User: What surface does this 78-residue minibinder cover on its target, a bacterial pyridoxamine 5'-phosphate oxidase family protein?

Target: MMNLENYFTETKGTGIIASANREGEVNTAIFSRPHIAADGTMVFIMGDNRTHANLQANPHASFLFMEAAPGYRGSRFYLTKIAEEENDELVRELCRRCKEVNNPDSMRKRYVVYFYINKQLPLIGTEE

Starting binder: NEEEERERRALERIKRLLARFIVKEVEKGLNGGPDPEVLEGLRERFLRRIANSESAEEAVEVYLEFQRELRAIAEASQ

The predicted pose of the binder on its target:
């Protein structure tokens, strides 16, 4: 069994979250590598963006992570949003490691969003 | 066997996680407008339902139902 906390700490790549509004209109957006909390949740920092808005009405998401290496290595994750909070201290702690992709406007609202991982699949070759 | 025990541990981990969030969300509501007795009843009922869940999928569905009921209570108290 892979330790996801170490994996995302040590492995560079591109992460994309797919979300949908209540009507099922799909959005995709790039996110920095998530953090894996001790309780096993996958944690992302989000601003006031379409992904966050979609998740207010529809808690289901998919996270695709493609490693920065040849061969299309990586994983797909089925996610369910279960909680969020506004916590500036935690945002600063977590953003220290993903500053490259974050919006430089530090005065905008930021949410710490917690996801249950329903399922993990390889990036290539596995359906469902 | 090891696989069954691993699945049982994973289920218990998710139950503990969801229970923690139920407590946290009710605590936030207690500082708002809804009747504390209603919120405490909701917490007690859903903590019990989480504990009785037999799979991670069931537990998450119960939790989503909790969130819907909590939202309805908050909206009714405006």
């Amino acid at each position: 069994m892979m330790n996801l906390e170490n994996y995302f700490t040590e492995t560079k790549g591109t992460g994309i979250i797919a979300s949908a509004n209540r009507e099922g209109e799909v959005n995709t957006a790039i996110f920095s590598r998530p953090h894996i909390a001790a309780d096993g949740t996958m944690v992302f920092i989000m601003g006031d963006n379409r992904t966050h808005a979609n998740l207010q009405a529809n808690p289901h998401a998919s996270f695709l992570f493609m490693e920065a290496a040849p061969g299309y290595r990586g994983s797909r994750f089925y996610l369910t949003k279960i909680a969020e909070e506004e916590n500036d201290e935690l945002v600063r702690e977590l953003c220290r490691r993903c500053k490259e992709v974050n919006n430089p406007d530090s005065m905008r609202k930021r949410y710490v969003v917690y996801f249950y991982i329903n399922k993990q699949l390889p990036l290539i070759g596995t359906e469902e | 066997n090891e696989e069954e025990e691993r699945e049982r541990r994973a289920l218990e981990r998710i139950k503990r996680l969801l229970a923690r969030f139920i407590v946290k969300e009710v605590e936030k509501g207690l500082n708002g407008g809804p009747d504390p007795e209603v919120l405490e009843g909701l917490r007690e009922r859903f903590l019990r339902r989480i504990a009785n869940s037999e799979s991670a999928e069931e537990a998450v569905e119960v939790y989503l139902e909790f969130q819907r009921e909590l939202r309805a209570i908050a909206e009714a108290s405006q």

Expert: Its first and third helices cover target strands bearing Thr80, Ile82, Ala83, Glu85, Tyr114 and Tyr116, plus loop residues Asp39 and Pro59. All structures and outcomes here are computed predictions, not measurements.

User: Does changing the binder's isoleucine 14 to valine and alanine 56 to methionine reduce predicted affinity?

Expert: Yes, it does. Ile14, in the first helix, packs against target Tyr116, which Ala56 in the third grazes. The variant has no reliable pose, so the cause is unclear.

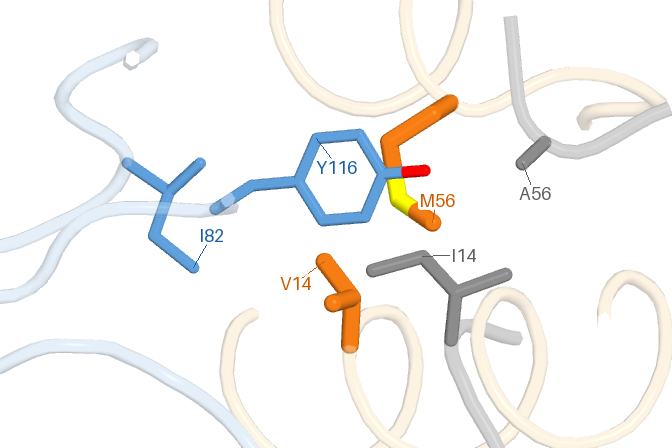
Isoleucine 14 to valine and alanine 56 to methionine near target Ile82 and Tyr116, with old side chains gray, new ones orange and target residues blue. Here and below, any dashes link polar atoms that lie close in one sampled model; the description keeps to bonds found in a majority of the models.

User: Estimate whether arginine 6 to glutamine improves, impairs or maintains binding.

Expert: It likely maintains it, though the variant's placement is uncertain. Arg6, early in the first helix, has no stable contact to lose. The starting design stays.

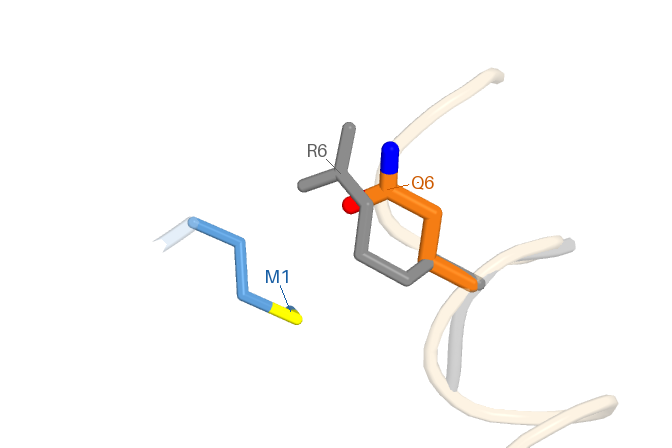
Arginine 6 to glutamine, overlaid on the earlier pose, with target Met1.

User: Does alanine 10 to glutamine make a better binder?

Expert: Yes, in the prediction. Ala10, in the first helix, makes no lasting contact, whereas glutamine reaches target Asp39, probably because a longer polar side chain suits that acidic loop. Although binder Val60 leaves target Thr80, this becomes the current lead.

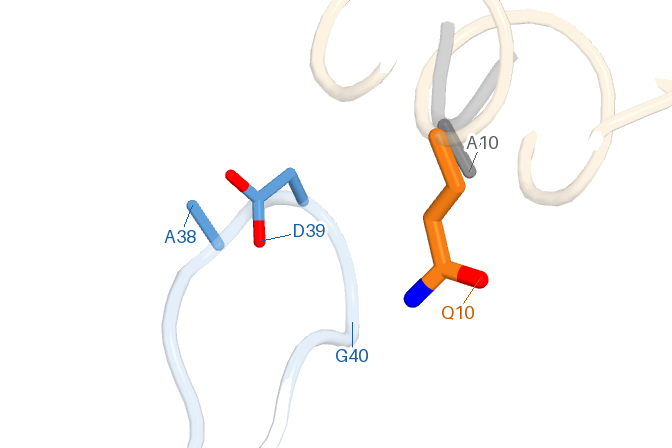
Alanine 10 to glutamine by target Ala38, Asp39 and Gly40, with the old binder overlaid on the new pose.

User: What would you anticipate from phenylalanine 21 to tyrosine with glutamine 67 to asparagine?

Expert: A large predicted improvement, and both carry forward. The first-helix ring at 21 keeps target Ala83 and Glu84, trading Glu85 and Tyr114 for Ile82; a hydroxyl may suit this partly polar strand. Third-helix residue 67 goes from brushing target Ile82 to brushing Pro59. Binder Leu17 gains target Ile82 and Ala83, and Val60 regains Thr80. Neither replacement can be credited alone.

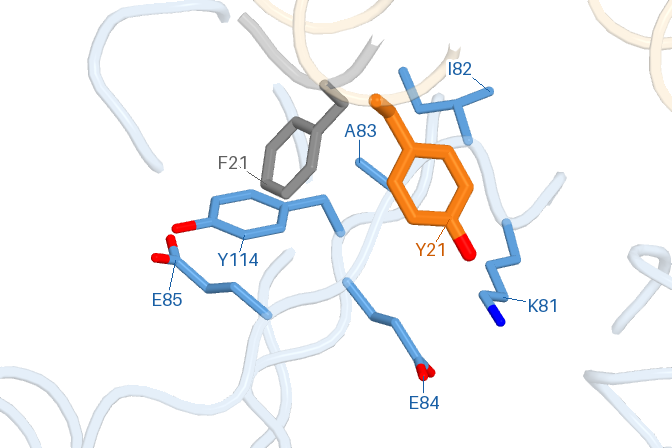
Phenylalanine 21 to tyrosine beside target Lys81 through Glu85 and Tyr114.

User: Is leucine 17 to phenylalanine with valine 60 to alanine expected to keep, gain or lose binding?

Expert: It is likely to lose a great deal. Leu17, in the first helix, sits on target Ile82, Ala83 and Tyr114; Val60, in the third, on Thr80, Ile82 and Tyr116. No dependable pose emerges. A ring might crowd this hydrophobic patch, or alanine underfill it.

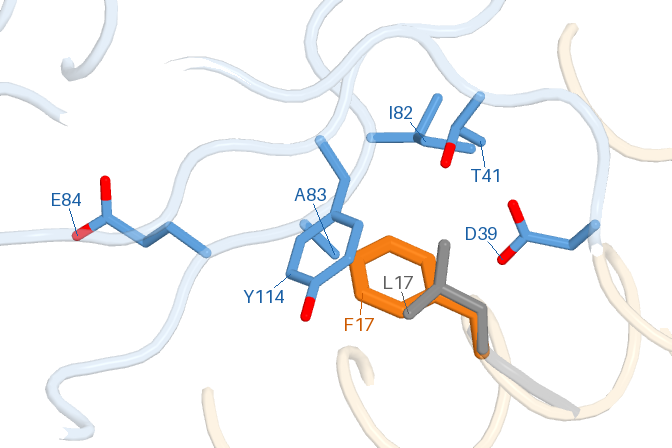
Leucine 17 to phenylalanine, overlaid on the earlier pose, near target Ile82, Ala83 and Tyr114.

User: Would skipping arginine 13 to lysine, leucine 17 to tyrosine and valine 60 to leucine mean missing a better binder?

Expert: No, predicted binding falls sharply. First-helix Arg13 lies against target Ala38 and Asp39, while Leu17 and Val60 share target Ile82. Enlarging both may overfill that space, but the variant cannot be placed confidently.

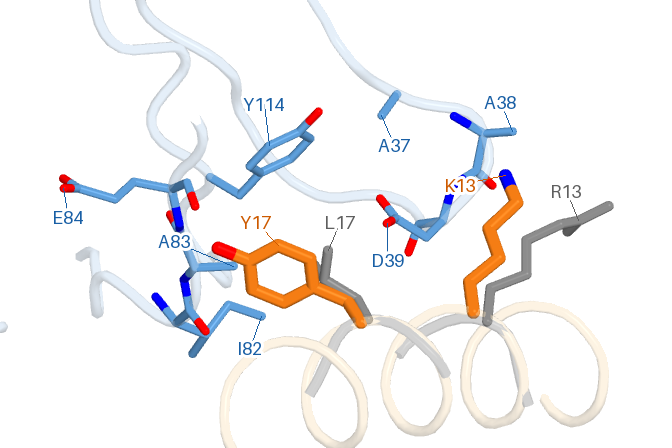
Leucine 17 to tyrosine and arginine 13 to lysine, overlaid on the earlier pose, near target Ala38, Asp39, Ile82 and Tyr114.

User: Do leucine 17 to valine, arginine 71 to lysine and glutamate 75 to alanine reduce predicted affinity?

Expert: Yes, greatly. The pose shifts, and the shorter Val17 only skims target Asp39, Thr41 and Ile82. In the third helix, Lys71 retains arginine's hydrogen bond to the target Gln56 backbone but loses Ala57, and Ala75 cannot form glutamate's salt bridge with target Arg22. New contacts elsewhere apparently don't compensate.

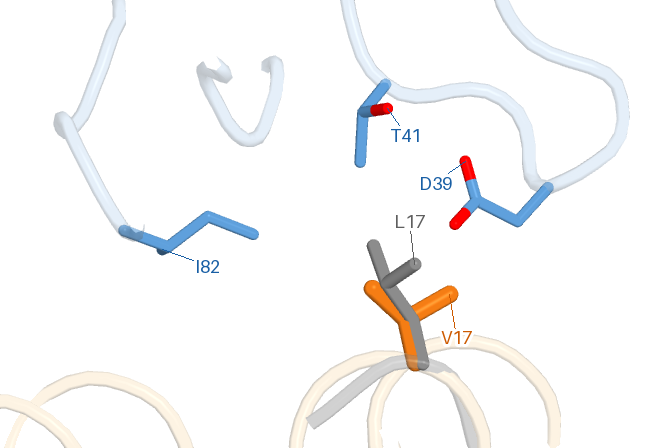
Leucine 17 to valine near target Asp39, Thr41 and Ile82, with the old binder overlaid on the new pose.

User: What is your estimate for leucine 17 to glutamine with glutamate 75 to aspartate?

Expert: It likely impairs binding severely. Polar Gln17 keeps target Ala83 and Tyr114 but loses hydrophobic Ile82. Asp75 preserves the charge yet loses the bridge to target Arg22, perhaps for lack of reach.

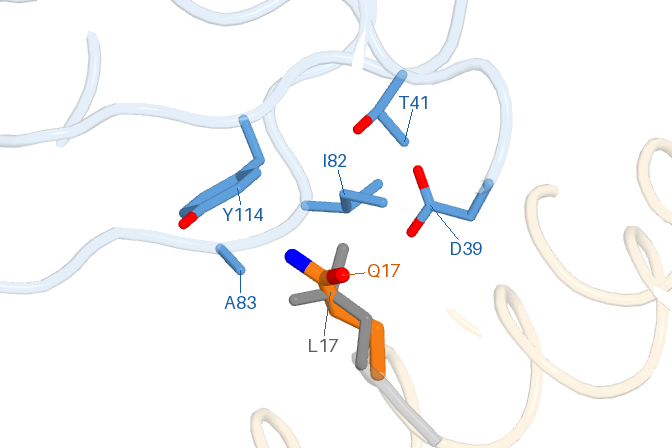
Leucine 17 to glutamine near target Ile82, Ala83 and Tyr114.

User: Do arginine 13 to glycine and leucine 18 to methionine make a better binder?

Expert: Yes, as modelled, and this becomes the current lead. Gly13 gives up arginine's packing on the target loop, just grazing Asp39, while first-helix Met18 covers target Ile82 as leucine does. Binder Ile14 gains target Thr41 and Tyr116, and Tyr21 hydrogen-bonds to target Lys81, though Tyr21 and Val60 leave Ile82. The helix may be settling more favorably, through either replacement.

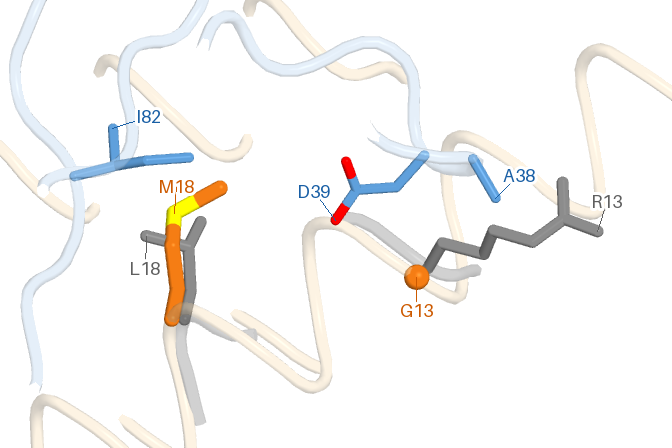
Arginine 13 to glycine and leucine 18 to methionine with target Ala38, Asp39 and Ile82.

User: What would follow from glutamine 10 to asparagine, tyrosine 21 to tryptophan and leucine 64 to arginine?

Expert: A steep predicted decline. Asn10 still meets target Asp39. Trp21 spreads over target Lys81 through Glu84 but loses the Lys81 hydrogen bond. Third-helix Arg64 trades leucine's packing on target Pro59 and Thr80 for hydrogen bonds to Thr80 and Asn118. Burying its charge may be costly.

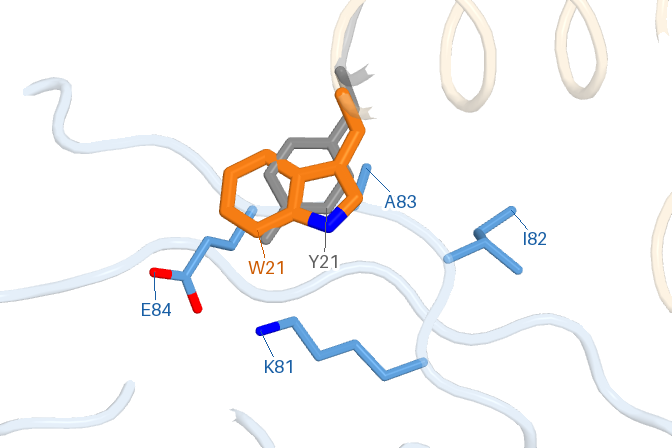
Tyrosine 21 to tryptophan over target Lys81 through Glu84.

User: Should tyrosine 21 to histidine, lysine 24 to aspartate and alanine 56 to tryptophan keep, gain or lose binding?

Expert: They are likely to lose it heavily, with no trustworthy pose. Histidine may not reproduce tyrosine's bond to target Lys81. Aspartate puts negative charge where first-helix Lys24 brushes target Glu84 and Glu85, and tryptophan could crowd target Tyr116, which Ala56 already contacts.

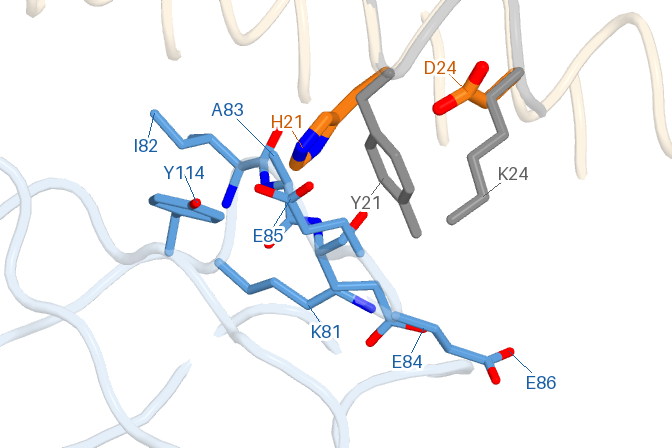
Tyrosine 21 to histidine and lysine 24 to aspartate, overlaid on the earlier pose, near target Lys81, Glu84 and Glu85.

User: If I drop methionine 18 to tyrosine with tyrosine 21 to phenylalanine, do I miss a better binder?

Expert: No, binding is predicted to be much weaker, and the pose is unresolved. Phenylalanine lacks the hydroxyl for bonding to target Lys81, and a rigid ring at 18 may fit target Ile82 less well than flexible methionine.

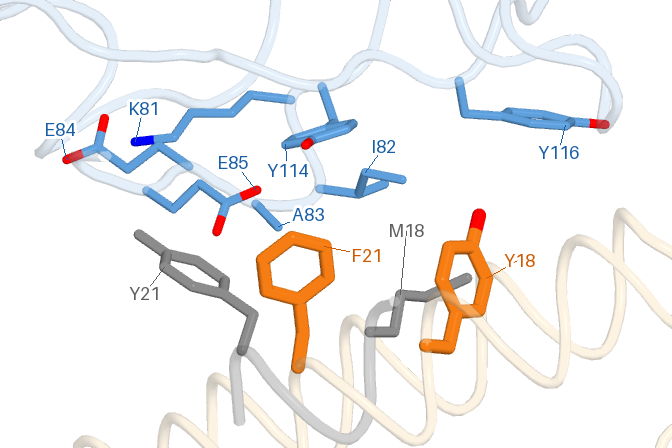
Tyrosine 21 to phenylalanine and methionine 18 to tyrosine near target Lys81, Ile82 and Ala83.

User: Do tyrosine 21 to lysine and arginine 71 to asparagine lower predicted affinity?

Expert: Yes, substantially, leaving no convincing pose. Lysine removes the ring lying on target Ala83 and Glu84 and puts positive charge near Lys81. Asparagine may be too short for arginine's hydrogen bond to the target Ala57 backbone.

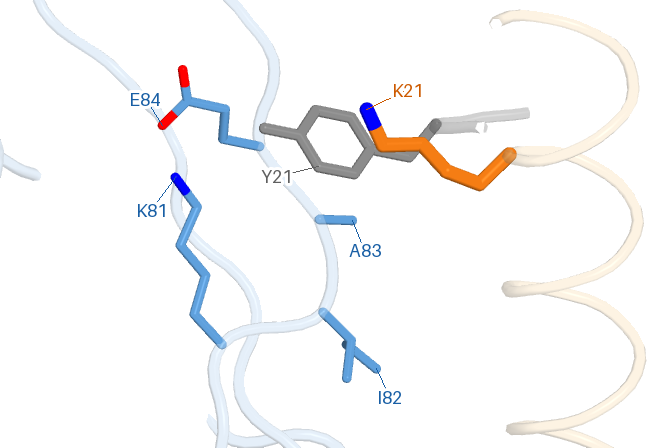
Tyrosine 21 to lysine beside target Lys81 through Glu84.

User: Would leucine 17 to alanine with leucine 64 to methionine improve, impair or maintain binding?

Expert: It likely impairs it greatly. Alanine probably leaves a gap over target Ile82, Ala83 and Tyr114. Leu64 rests on target Pro59, His60 and Thr80, but without a credible pose, methionine's fit there is unknown.

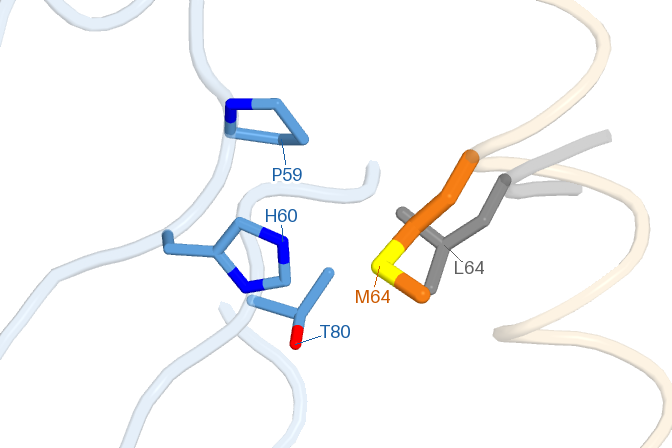
Leucine 64 to methionine near target Pro59, His60 and Thr80.

User: Do proline 34 to alanine, tyrosine 63 to alanine and leucine 64 to valine make a better binder?

Expert: Yes, by prediction, and this becomes the current lead. Loop residue 34 has no steady contact either way. Third-helix Ala63 still meets target Ile82, and Val64 keeps only Pro59. Less bulk may let this helix nestle closer: binder Val60 regains target Ile82, and Asn67 hydrogen-bonds to its backbone. Binder Arg20 also forms a salt bridge with target Glu85, while Gln10 and Ile14 leave target Asp39.

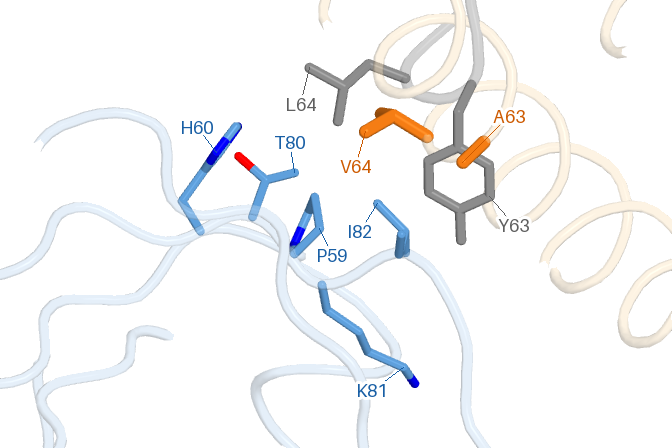
Leucine 64 to valine and tyrosine 63 to alanine near target Pro59, His60, Thr80 and Ile82.

User: What do you anticipate from glycine 13 to arginine, valine 64 to tryptophan and arginine 71 to tyrosine?

Expert: A large predicted decline. Arg13 adds a hydrogen bond to the target Ala38 backbone, Trp64 adds one to target His60, and Tyr71 packs on target Arg22, replacing a like-charge pairing. However, the binder's Arg20 bridge and Asn67 bond disappear, and its Glu25 nears target Glu84. The added bulk may disturb the overall fit.

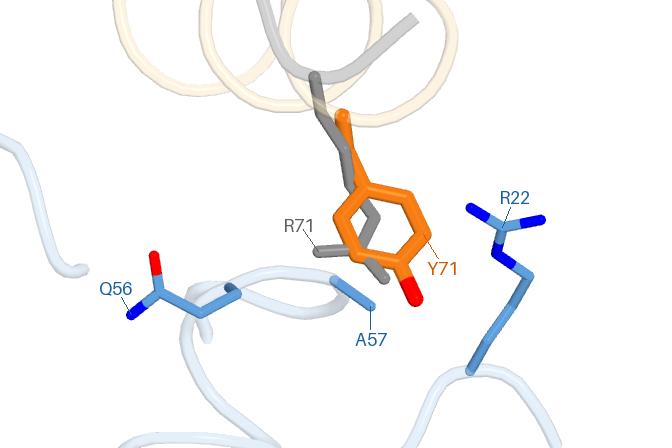
Arginine 71 to tyrosine with target Arg22, Gln56 and Ala57.

User: Are leucine 17 to phenylalanine, alanine 56 to tyrosine and alanine 63 to phenylalanine expected to keep, gain or lose binding?

Expert: They are likely to lose much of it, and no firm pose results. Leu17 and Ala63 already meet target Ile82, and Ala56 meets Tyr116, so rings may crowd them. Earlier leads accommodate tyrosine at 63, however.

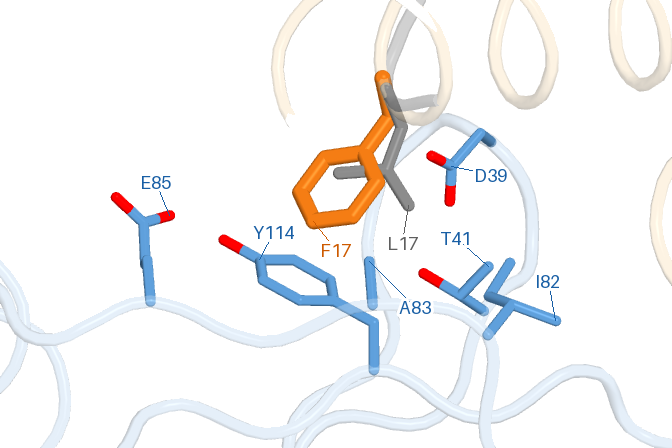
Leucine 17 to phenylalanine, overlaid on the earlier pose, near target Ile82, Ala83 and Tyr114.

User: Would omitting isoleucine 14 to proline with glutamate 57 to threonine cost me a better binder?

Expert: No, predicted binding drops steeply, with no reliable placement. Ile14 packs on target Tyr116, and third-helix Glu57 hydrogen-bonds to it. Proline may distort the first helix, and threonine may fall short.

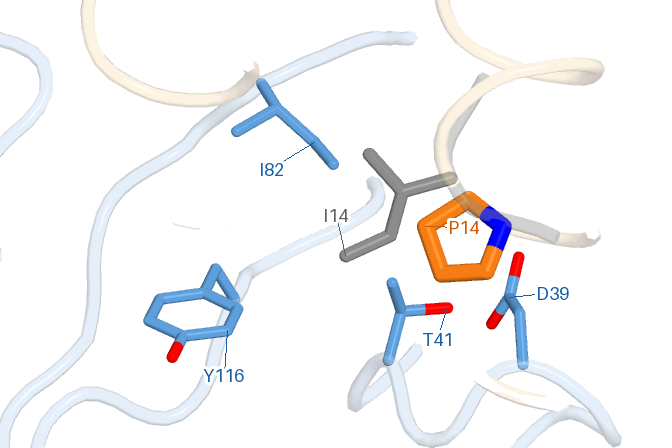
Isoleucine 14 to proline, overlaid on the earlier pose, near target Thr41, Ile82 and Tyr116.

User: Which design is best overall?

Expert: The current lead, predicted to bind far better than the start, with a confidently modelled interface. It carries the replacements Gln10, Gly13, Met18, Tyr21, Ala34, Ala63, Val64 and Asn67.

Final binder: NEEEERERRQLEGIKRLMARYIVKEVEKGLNGGADPEVLEGLRERFLRRIANSESAEEAVEVAVEFNRELRAIAEASQ

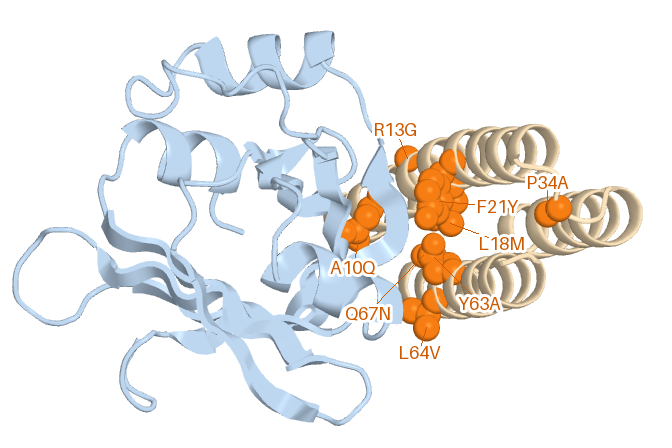
The final complex, with the target pale blue, the binder pale orange and side chains differing from the start as orange spheres.

User: What does this target want from a binder?

Expert: The predictions favor closely fitted nonpolar side chains around target Ile82, supplied by binder Leu17, Met18, Val60 and Ala63. Target Tyr116 takes binder Ile14, a small Ala56 and a hydrogen bond from Glu57. Binder Tyr21 suits target Ala83 and Glu84, and compact Val64 suits target Pro59.

Around that core, they favor binder Asn67 bonding to the target Ile82 backbone, positive Arg20 and Lys24 facing target Glu85, Arg71 against target Gln56 and Ala57, and a full-length Glu75 reaching target Arg22.

They argue against replacing binder Leu17 or Tyr21, adding bulk at 56 or 64, and shortening Glu75. Those changes always come with others, so their individual costs remain inferences.